# An antibody Fv against an actinomycete transcriptional regulator

The target is a transcriptional regulator from Actinomycetes, possibly a single domain of the full protein. The binding site spans a run of strands and the helices and loops beside them.

Target sequence: MATDGFDPVIHPPPVLRICAFLEPVREEDFVALRDLLGTSDSTLNHQLETLAAAHYIDQWRFKRMGRNTVRIALSASGRRAFRAHLAALERLVEATPEQRSRNA

Starting Fv: VH: QVQLVQSGAEVKKPGASVKVSCKASGYISTDDKVHWVRQAPGQGLEWMGNIEFEDGYANYAEKFKNRVTMTRDTSISTAYMELSRLRSDDTAVYYCARTNGKLYKFYWGQGTLVTVSS VL: DIVMTQSPLSLPVTPGEPASISCRSSQNLEDLFGKINLEWYLQKPGQSPQLLIYKVSNRFSGVPDRFSGSGSGTDFTLKISRVEAEDVGVYYCFQSEFKPGTFGQGTKVEIK

Modelled complex:
Amino acid sequence: MATDGFDPVIHPPPVLRICAFLEPVREEDFVALRDLLGTSDSTLNHQLETLAAAHYIDQWRFKRMGRNTVRIALSASGRRAFRAHLAALERLVEATPEQRSRNA
Amino acid sequence: QVQLVQSGAEVKKPGASVKVSCKASGYISTDDKVHWVRQAPGQGLEWMGNIEFEDGYANYAEKFKNRVTMTRDTSISTAYMELSRLRSDDTAVYYCARTNGKLYKFYWGQGTLVTVSS
Amino acid sequence: DIVMTQSPLSLPVTPGEPASISCRSSQNLEDLFGKINLEWYLQKPGQSPQLLIYKVSNRFSGVPDRFSGSGSGTDFTLKISRVEAEDVGVYYCFQSEFKPGTFGQGTKVEIK
């Protein structure tokens, strides 16, 4: 029996942080995301690849002032999965005996 | 099986607007994107933009950005493309295509001829 | 915009013979992960386009195995190992790595 909405693709902290940074925006530059996360190109690329394999991100390139840029966005599926994962974590916390009695 | 049915052919004058509909029947996913592609008589295919069906977010080709609006109505599984300030060179067949990359599904509508003449 | 250049633009064929269509992009189409969003479509006379090949070489569901795609970087090829009469129509390549997505100009395949 799987937990409702818990997502093992999103759960690892580096991937969770990526989703958290992408959720409030429609899209972000790869370089900006890398710098916000304080990570390397290769590390970020690896983490994005796991999200891409799950169909949780979209990427594309376009020219801006003669340069190619790479943009990353959570897909609709990715946003839904991230929000479901956060809800599942919240339910896990609410189920603890001490948490439940303190909130009652 | 999923079918996409588009609204009927339209004849418009220059300066008018046209709104083409694309209704899906059968099983569909909320993760779908709906693309709009046009084909002028005797010409090739031209991508105009797309819309994410679940949240209504649209991406437009720069060429059309100031004249096109893409919307959808989830309650009737229908996407719309509206092109304004029509010119004679907007005469084309307009296609919708509904895609889902996760399920590897791809469907096209039958096309809608829009004729712009004075 | 990324220009997709097809060759030839017209391809008369005899049924049973092989056919080959070339598509060249103005820029490398590899994404962050080394994947390429390059598709091939067939538009039969009087019909809407239909997907044949996605991500360079994957046949879409229901597409006969006489169709194959290959390529990398900027150069892509669609091959039909033995052309059948039902294969006539206009073939398009399409890239969606750069926005806007762009089609090649089309290759008309017809029986000679």

All structures here are computed, so every effect on binding is a prediction rather than a measurement. HC and LC mark the binder's heavy and light chains, each numbered sequentially, and residues without a chain label belong to the target. Each trial is compared with the reference, the best design up to that point.

## HC CDR-H1, CDR-H2 and the LC loops

The HC D31T variant is predicted to bind the target far less avidly than the reference, which is the starting design. The CDR-H1 aspartate rests against S77 and forms a salt bridge with R80 on a target helix. Threonine cannot supply that charge, which may be why the variant has no reliable docked model.

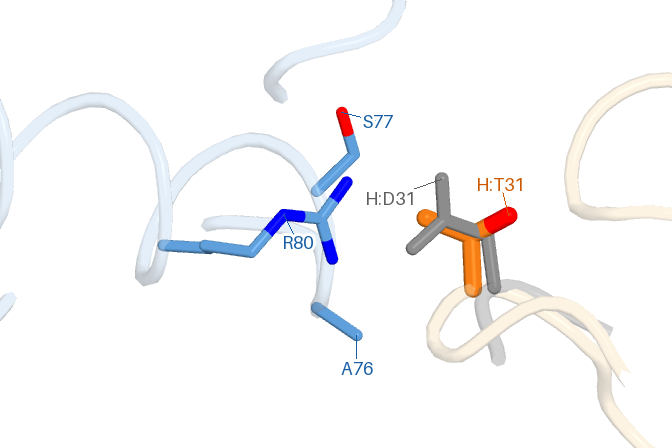
HC D31T beside A76, S77 and R80, with the old side chain in gray, the new one in orange and target residues in blue. Each close-up shows one of several predicted models, with close polar atoms joined by dashes; the discussion ignores those that don't recur across predictions.

LC L32H leaves the Fv a much weaker binder in the prediction. This CDR-L1 leucine nestles against F30, Q59 and V70 while its backbone hydrogen-bonds to N45. The histidine variant cannot be placed with confidence, and a polar ring is probably a poor match for this largely nonpolar patch.

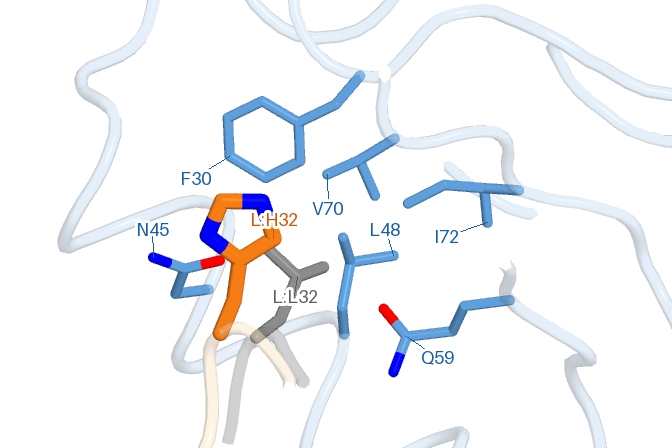
LC L32H with F30, N45, L48, Q59, V70 and I72.

For HC Y57G + LC F98D, predicted affinity is severely compromised. The CDR-H2 tyrosine lies against R26, and the CDR-L3 phenylalanine against R61, F62 and N68. Both aromatic surfaces disappear together and the binding mode becomes uncertain, so neither mutation can be blamed alone.

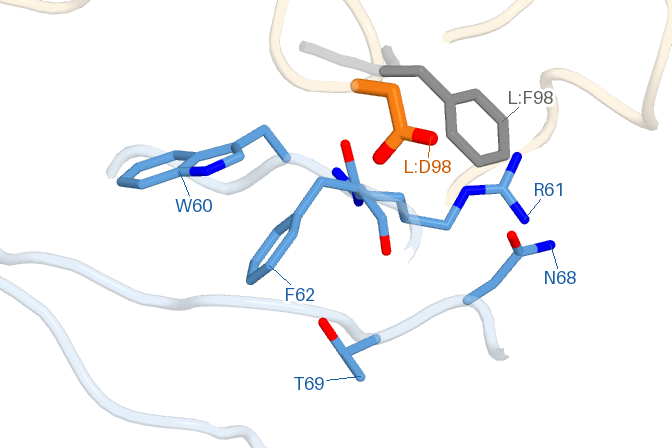
LC F98D, overlaid on the earlier design's pose, with W60, R61, F62, N68 and T69.

## CDR-L3 and CDR-H3

In the LC E97D variant, modeled recognition of the target is about equal to that of the reference. The shorter acid gives up the glutamate's packing and salt bridge with R61 but keeps the hydrogen bond between their backbones. New hydrogen bonds, from the LC L29 backbone to R61 and from HC D31 to the S77 backbone, may compensate. The reference keeps glutamate.

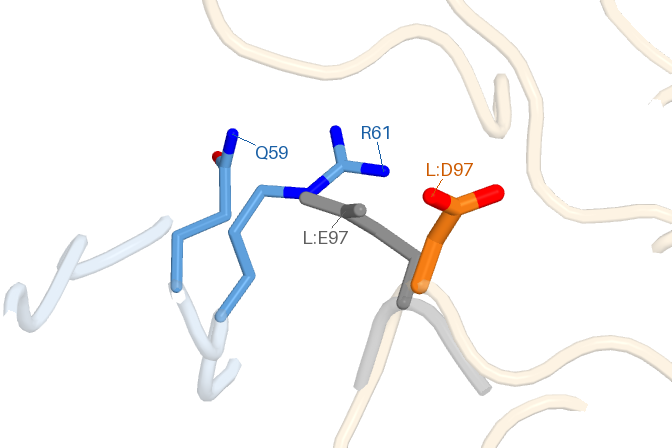
LC E97D with Q59 and R61.

Computed affinity following HC K102P is essentially unchanged. Lysine and proline both lean on H55 from CDR-H3, suggesting that this contact does not need a positive charge. The mutation is not adopted.

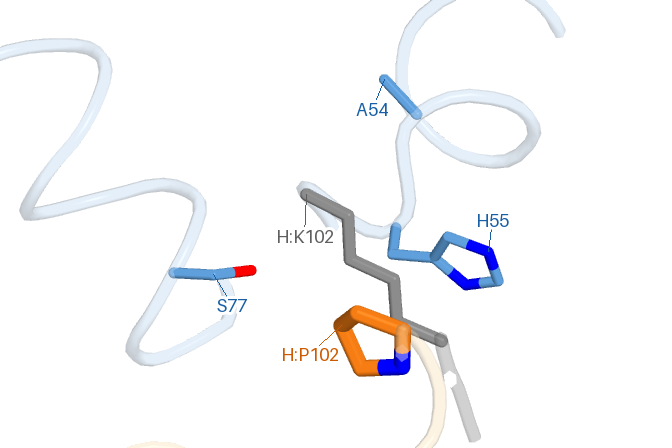
HC K102P with A54, H55 and S77.

## CDR-L1 and neighboring contacts

The LC D31T variant is expected to bind far less avidly than the reference. The aspartate both touches and hydrogen-bonds to Q59 on a target strand. Threonine, neutral and branched close to the backbone, may disturb that contact or the shape of the loop, although no dependable structure emerges to show which.

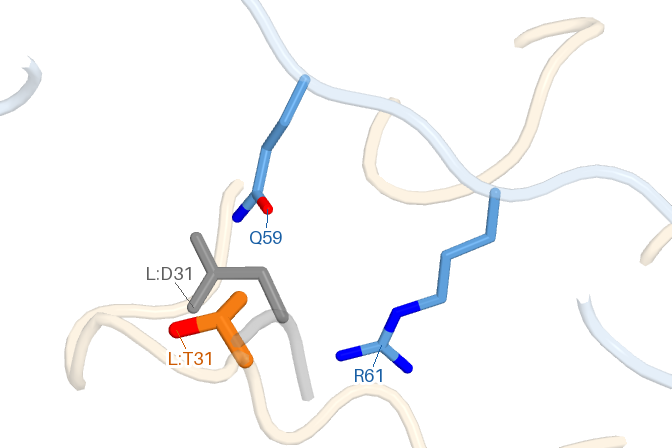
LC D31T with Q59 and R61.

LC Q27L leaves the Fv a weaker predicted binder. The glutamine hydrogen-bonds to N68, which a leucine side chain cannot do. That loss is a plausible cause, but the variant's placement is uncertain.

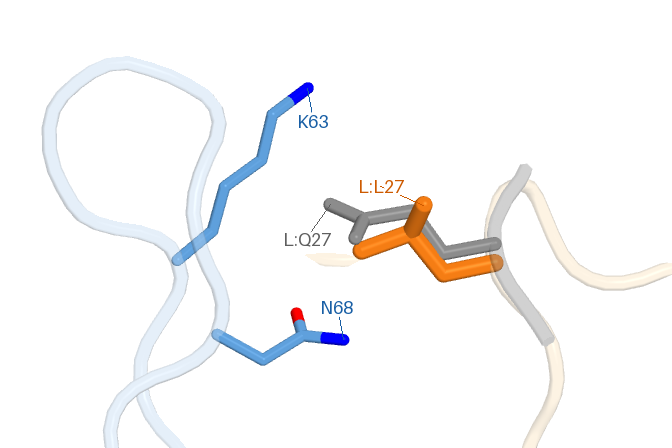
LC Q27L with K63 and N68.

Predicted affinity for HC D31Q + LC D31T is badly compromised, with no settled docking arrangement. The pair removes the acid facing R80 and the one facing Q59. Since LC D31T is already very damaging alone, this trial says little about glutamine at HC position 31.

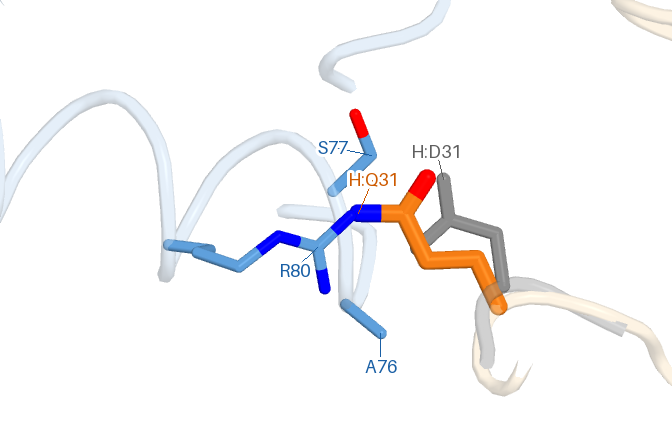
HC D31Q, overlaid on the earlier design's pose, with A76, S77 and R80.

In the LC F33L variant, computed recognition is far poorer than in the reference. The phenylalanine lies along a target helix, covering N45, L48, E49 and A52, whereas the leucine variant finds no convincing position. Hydrophobicity alone seems insufficient here, and the broad, flat ring probably matters.

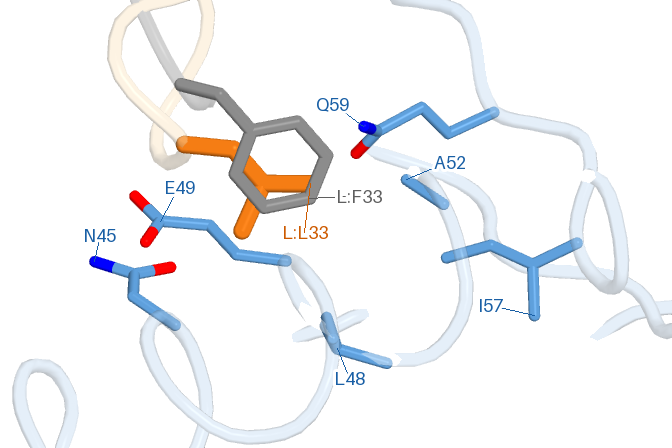
LC F33L with N45, L48, E49, A52, I57 and Q59.

Predicted affinity following LC D31N + LC L32F is much lower. Asparagine removes the charge next to Q59, while phenylalanine adds bulk where leucine fits against F30 and V70. Either could be responsible, and the model is too uncertain to separate them.

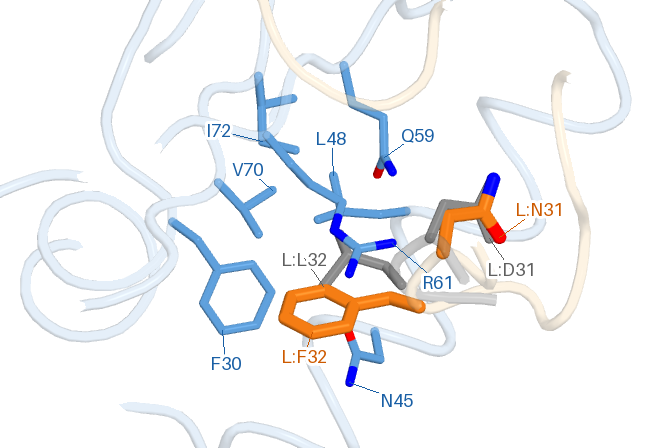
LC D31N + LC L32F with F30, N45, L48, Q59, R61, V70 and I72.

## CDR-L3 along the target strand

The LC F98L variant is expected to bind less avidly than the reference. Leucine offers less surface than the ring that meets R61, F62 and N68, and no trustworthy complex results. This suggests a preference for an aromatic side chain, which also fits the earlier paired trial that put aspartate here.

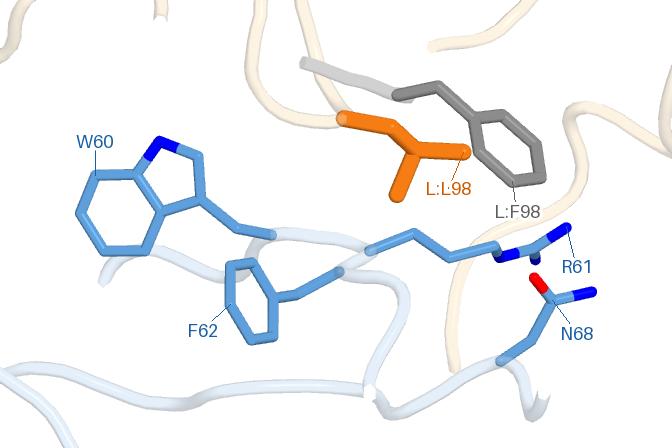
LC F98L with W60, R61, F62 and N68.

LC K99R leaves the Fv a much stronger predicted binder and becomes the reference. Like lysine, arginine lies against W60 and keeps the backbone hydrogen bond to R61. Its flat, charged guanidinium group may suit the tryptophan ring better, though the contacts alone do not explain so large a gain. Elsewhere, LC E97 replaces LC D31 as a hydrogen-bond partner of Q59, and HC D31 stops packing against S77.

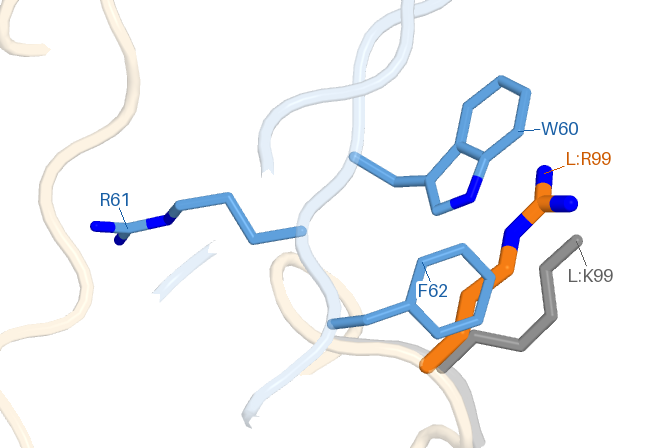
LC K99R with W60, R61 and F62.

## The HC loops and CDR-L3

Predicted affinity for HC T30E is improved, and the mutation joins LC K99R in the reference. Threonine only grazes R80, but the longer glutamate reaches across A76, S77 and R80 and forms a salt bridge with the arginine. HC D31 gives up its own bridge to R80 and instead hydrogen-bonds to S77 and to the backbone of A76 and S77. The gain may come from this division of labor between neighboring acids.

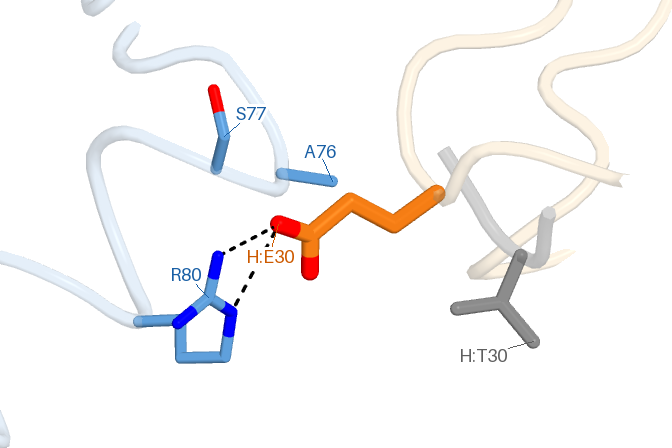
HC T30E with A76, S77 and R80.

In the LC R99Y variant, modeled recognition is far poorer than in the reference. Tyrosine keeps the backbone bond to R61 but leaves W60 for F62. CDR-L1 also rearranges: LC N28 loses its backbone bond to R61, and LC L32 trades its N45 contacts for packing against Q59 and V70. A long, positive side chain on W60 appears to serve better than a ring.

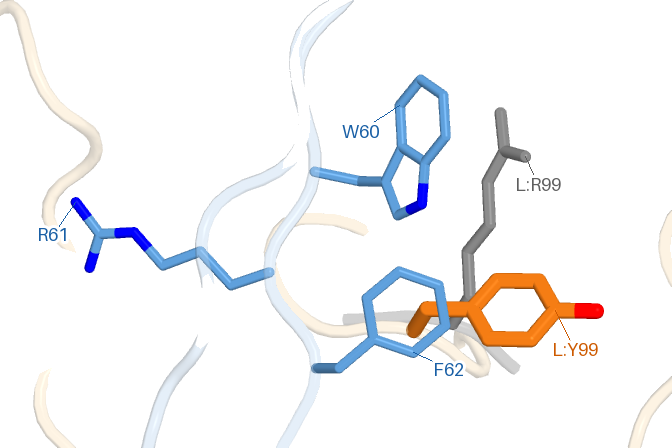
LC R99Y with W60, R61 and F62.

Computed affinity following HC E52D is about the same. The glutamate sits close to the like-charged D58, whereas aspartate forms a salt bridge with R26. This looks favorable, and the contacts do not explain the lack of benefit. Glutamate stays.

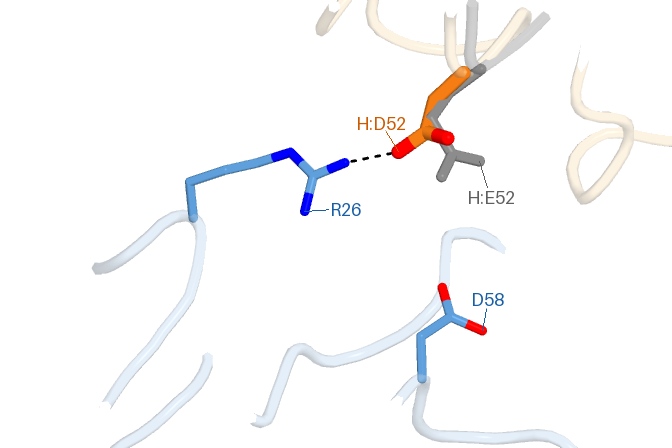
HC E52D with R26 and D58.

The HC Y57W + LC F98W variant is predicted to bind more avidly than the reference and takes its place. HC W57 extends the tyrosine's contact with R26 to include R79, while LC W98 meets R61, F62 and N68 as phenylalanine did. Larger rings plausibly cover more of these arginine-rich surfaces, but neither mutation is tested alone.

The backbones of HC A58 and LC D31 gain hydrogen bonds to R26 and R61, respectively, and LC L32 packs against Q59. Lost in exchange are the HC D55 salt bridge to R26, the LC Q27 bond to N68 and the LC N28 backbone bond to R61.

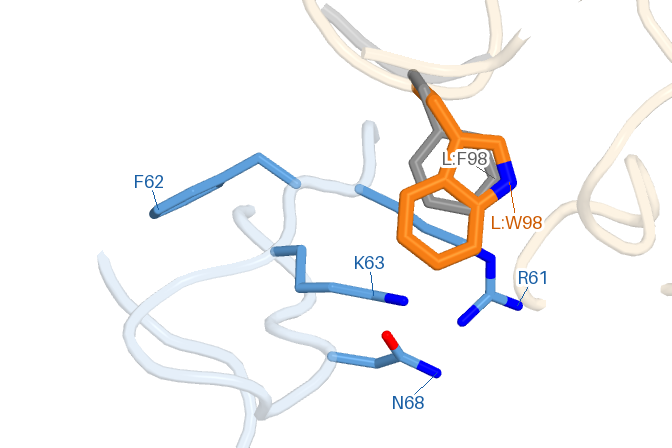
LC F98W with R61, F62, K63 and N68.

HC N59V + LC R99Y leaves the Fv a much weaker predicted binder. Valine drops the asparagine's hydrogen bond to R26 and makes no lasting contact, while tyrosine again abandons W60 for F62. HC E52 replaces HC E30 against A76, and LC D31 loses its backbone bond to R61. LC R99Y alone was already very costly, so the valine's share is unknown.

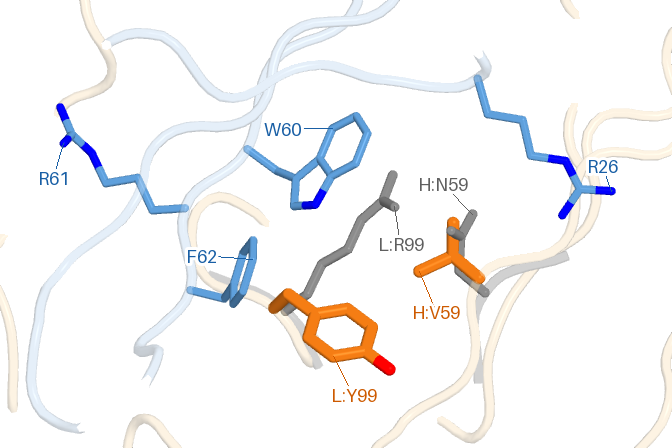
HC N59V + LC R99Y with R26, W60, R61 and F62.

For HC K102A, predicted affinity is essentially unaltered, so the reference keeps lysine. Alanine still touches H55, as lysine and proline do, which suggests that the far end of the side chain contributes little.

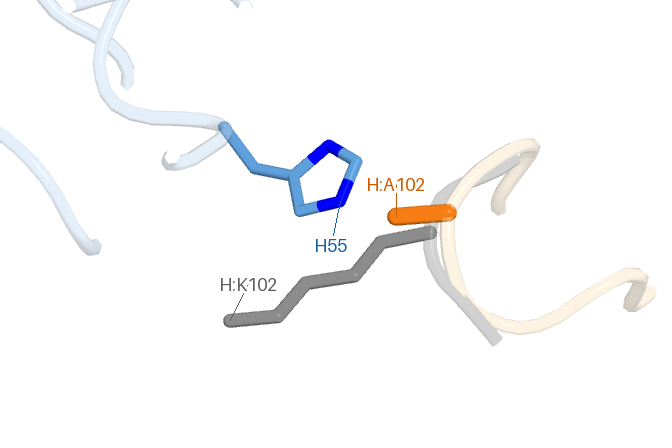
HC K102A with H55.

## The assembled interface

The best design carries HC T30E + HC Y57W + LC F98W + LC K99R. It has a confidently modeled interface and is predicted to bind far better than the starting Fv.

Final Fv: VH: QVQLVQSGAEVKKPGASVKVSCKASGYISEDDKVHWVRQAPGQGLEWMGNIEFEDGWANYAEKFKNRVTMTRDTSISTAYMELSRLRSDDTAVYYCARTNGKLYKFYWGQGTLVTVSS VL: DIVMTQSPLSLPVTPGEPASISCRSSQNLEDLFGKINLEWYLQKPGQSPQLLIYKVSNRFSGVPDRFSGSGSGTDFTLKISRVEAEDVGVYYCFQSEWRPGTFGQGTKVEIK

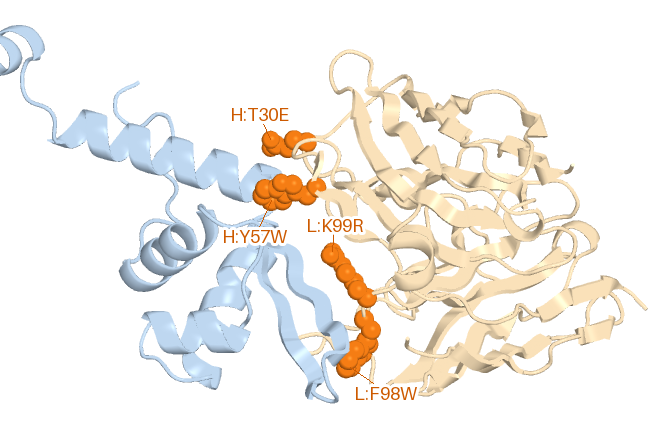
The final complex, with the target in pale blue, the binder in pale orange and the side chains that differ from the start as orange spheres.

The predictions favor an LC that grips the Q59 to F62 strand through backbone hydrogen bonds to R61, with arginine at LC 99 against W60 and an aromatic residue at LC 98. In CDR-L1, they favor aspartate at LC 31, leucine at LC 32 against F30 and V70, and phenylalanine at LC 33 along the N45 to A52 helix. On the HC, they favor acids at positions 30 and 31 facing A76, S77 and R80. Tryptophan at HC 57, against R26 and R79, has support only in combination with LC W98.

HC 102 tolerates alanine or proline, and HC 52 and LC 97 accept either acid, all without predicted gain. The models argue against threonine in place of either D31, histidine at LC 32, tyrosine at LC 99, and leucine in place of the rings at LC 33 and LC 98. Leucine at LC 27 is also unfavorable in the starting design, although the glutamine's bond to N68 is absent from the final one.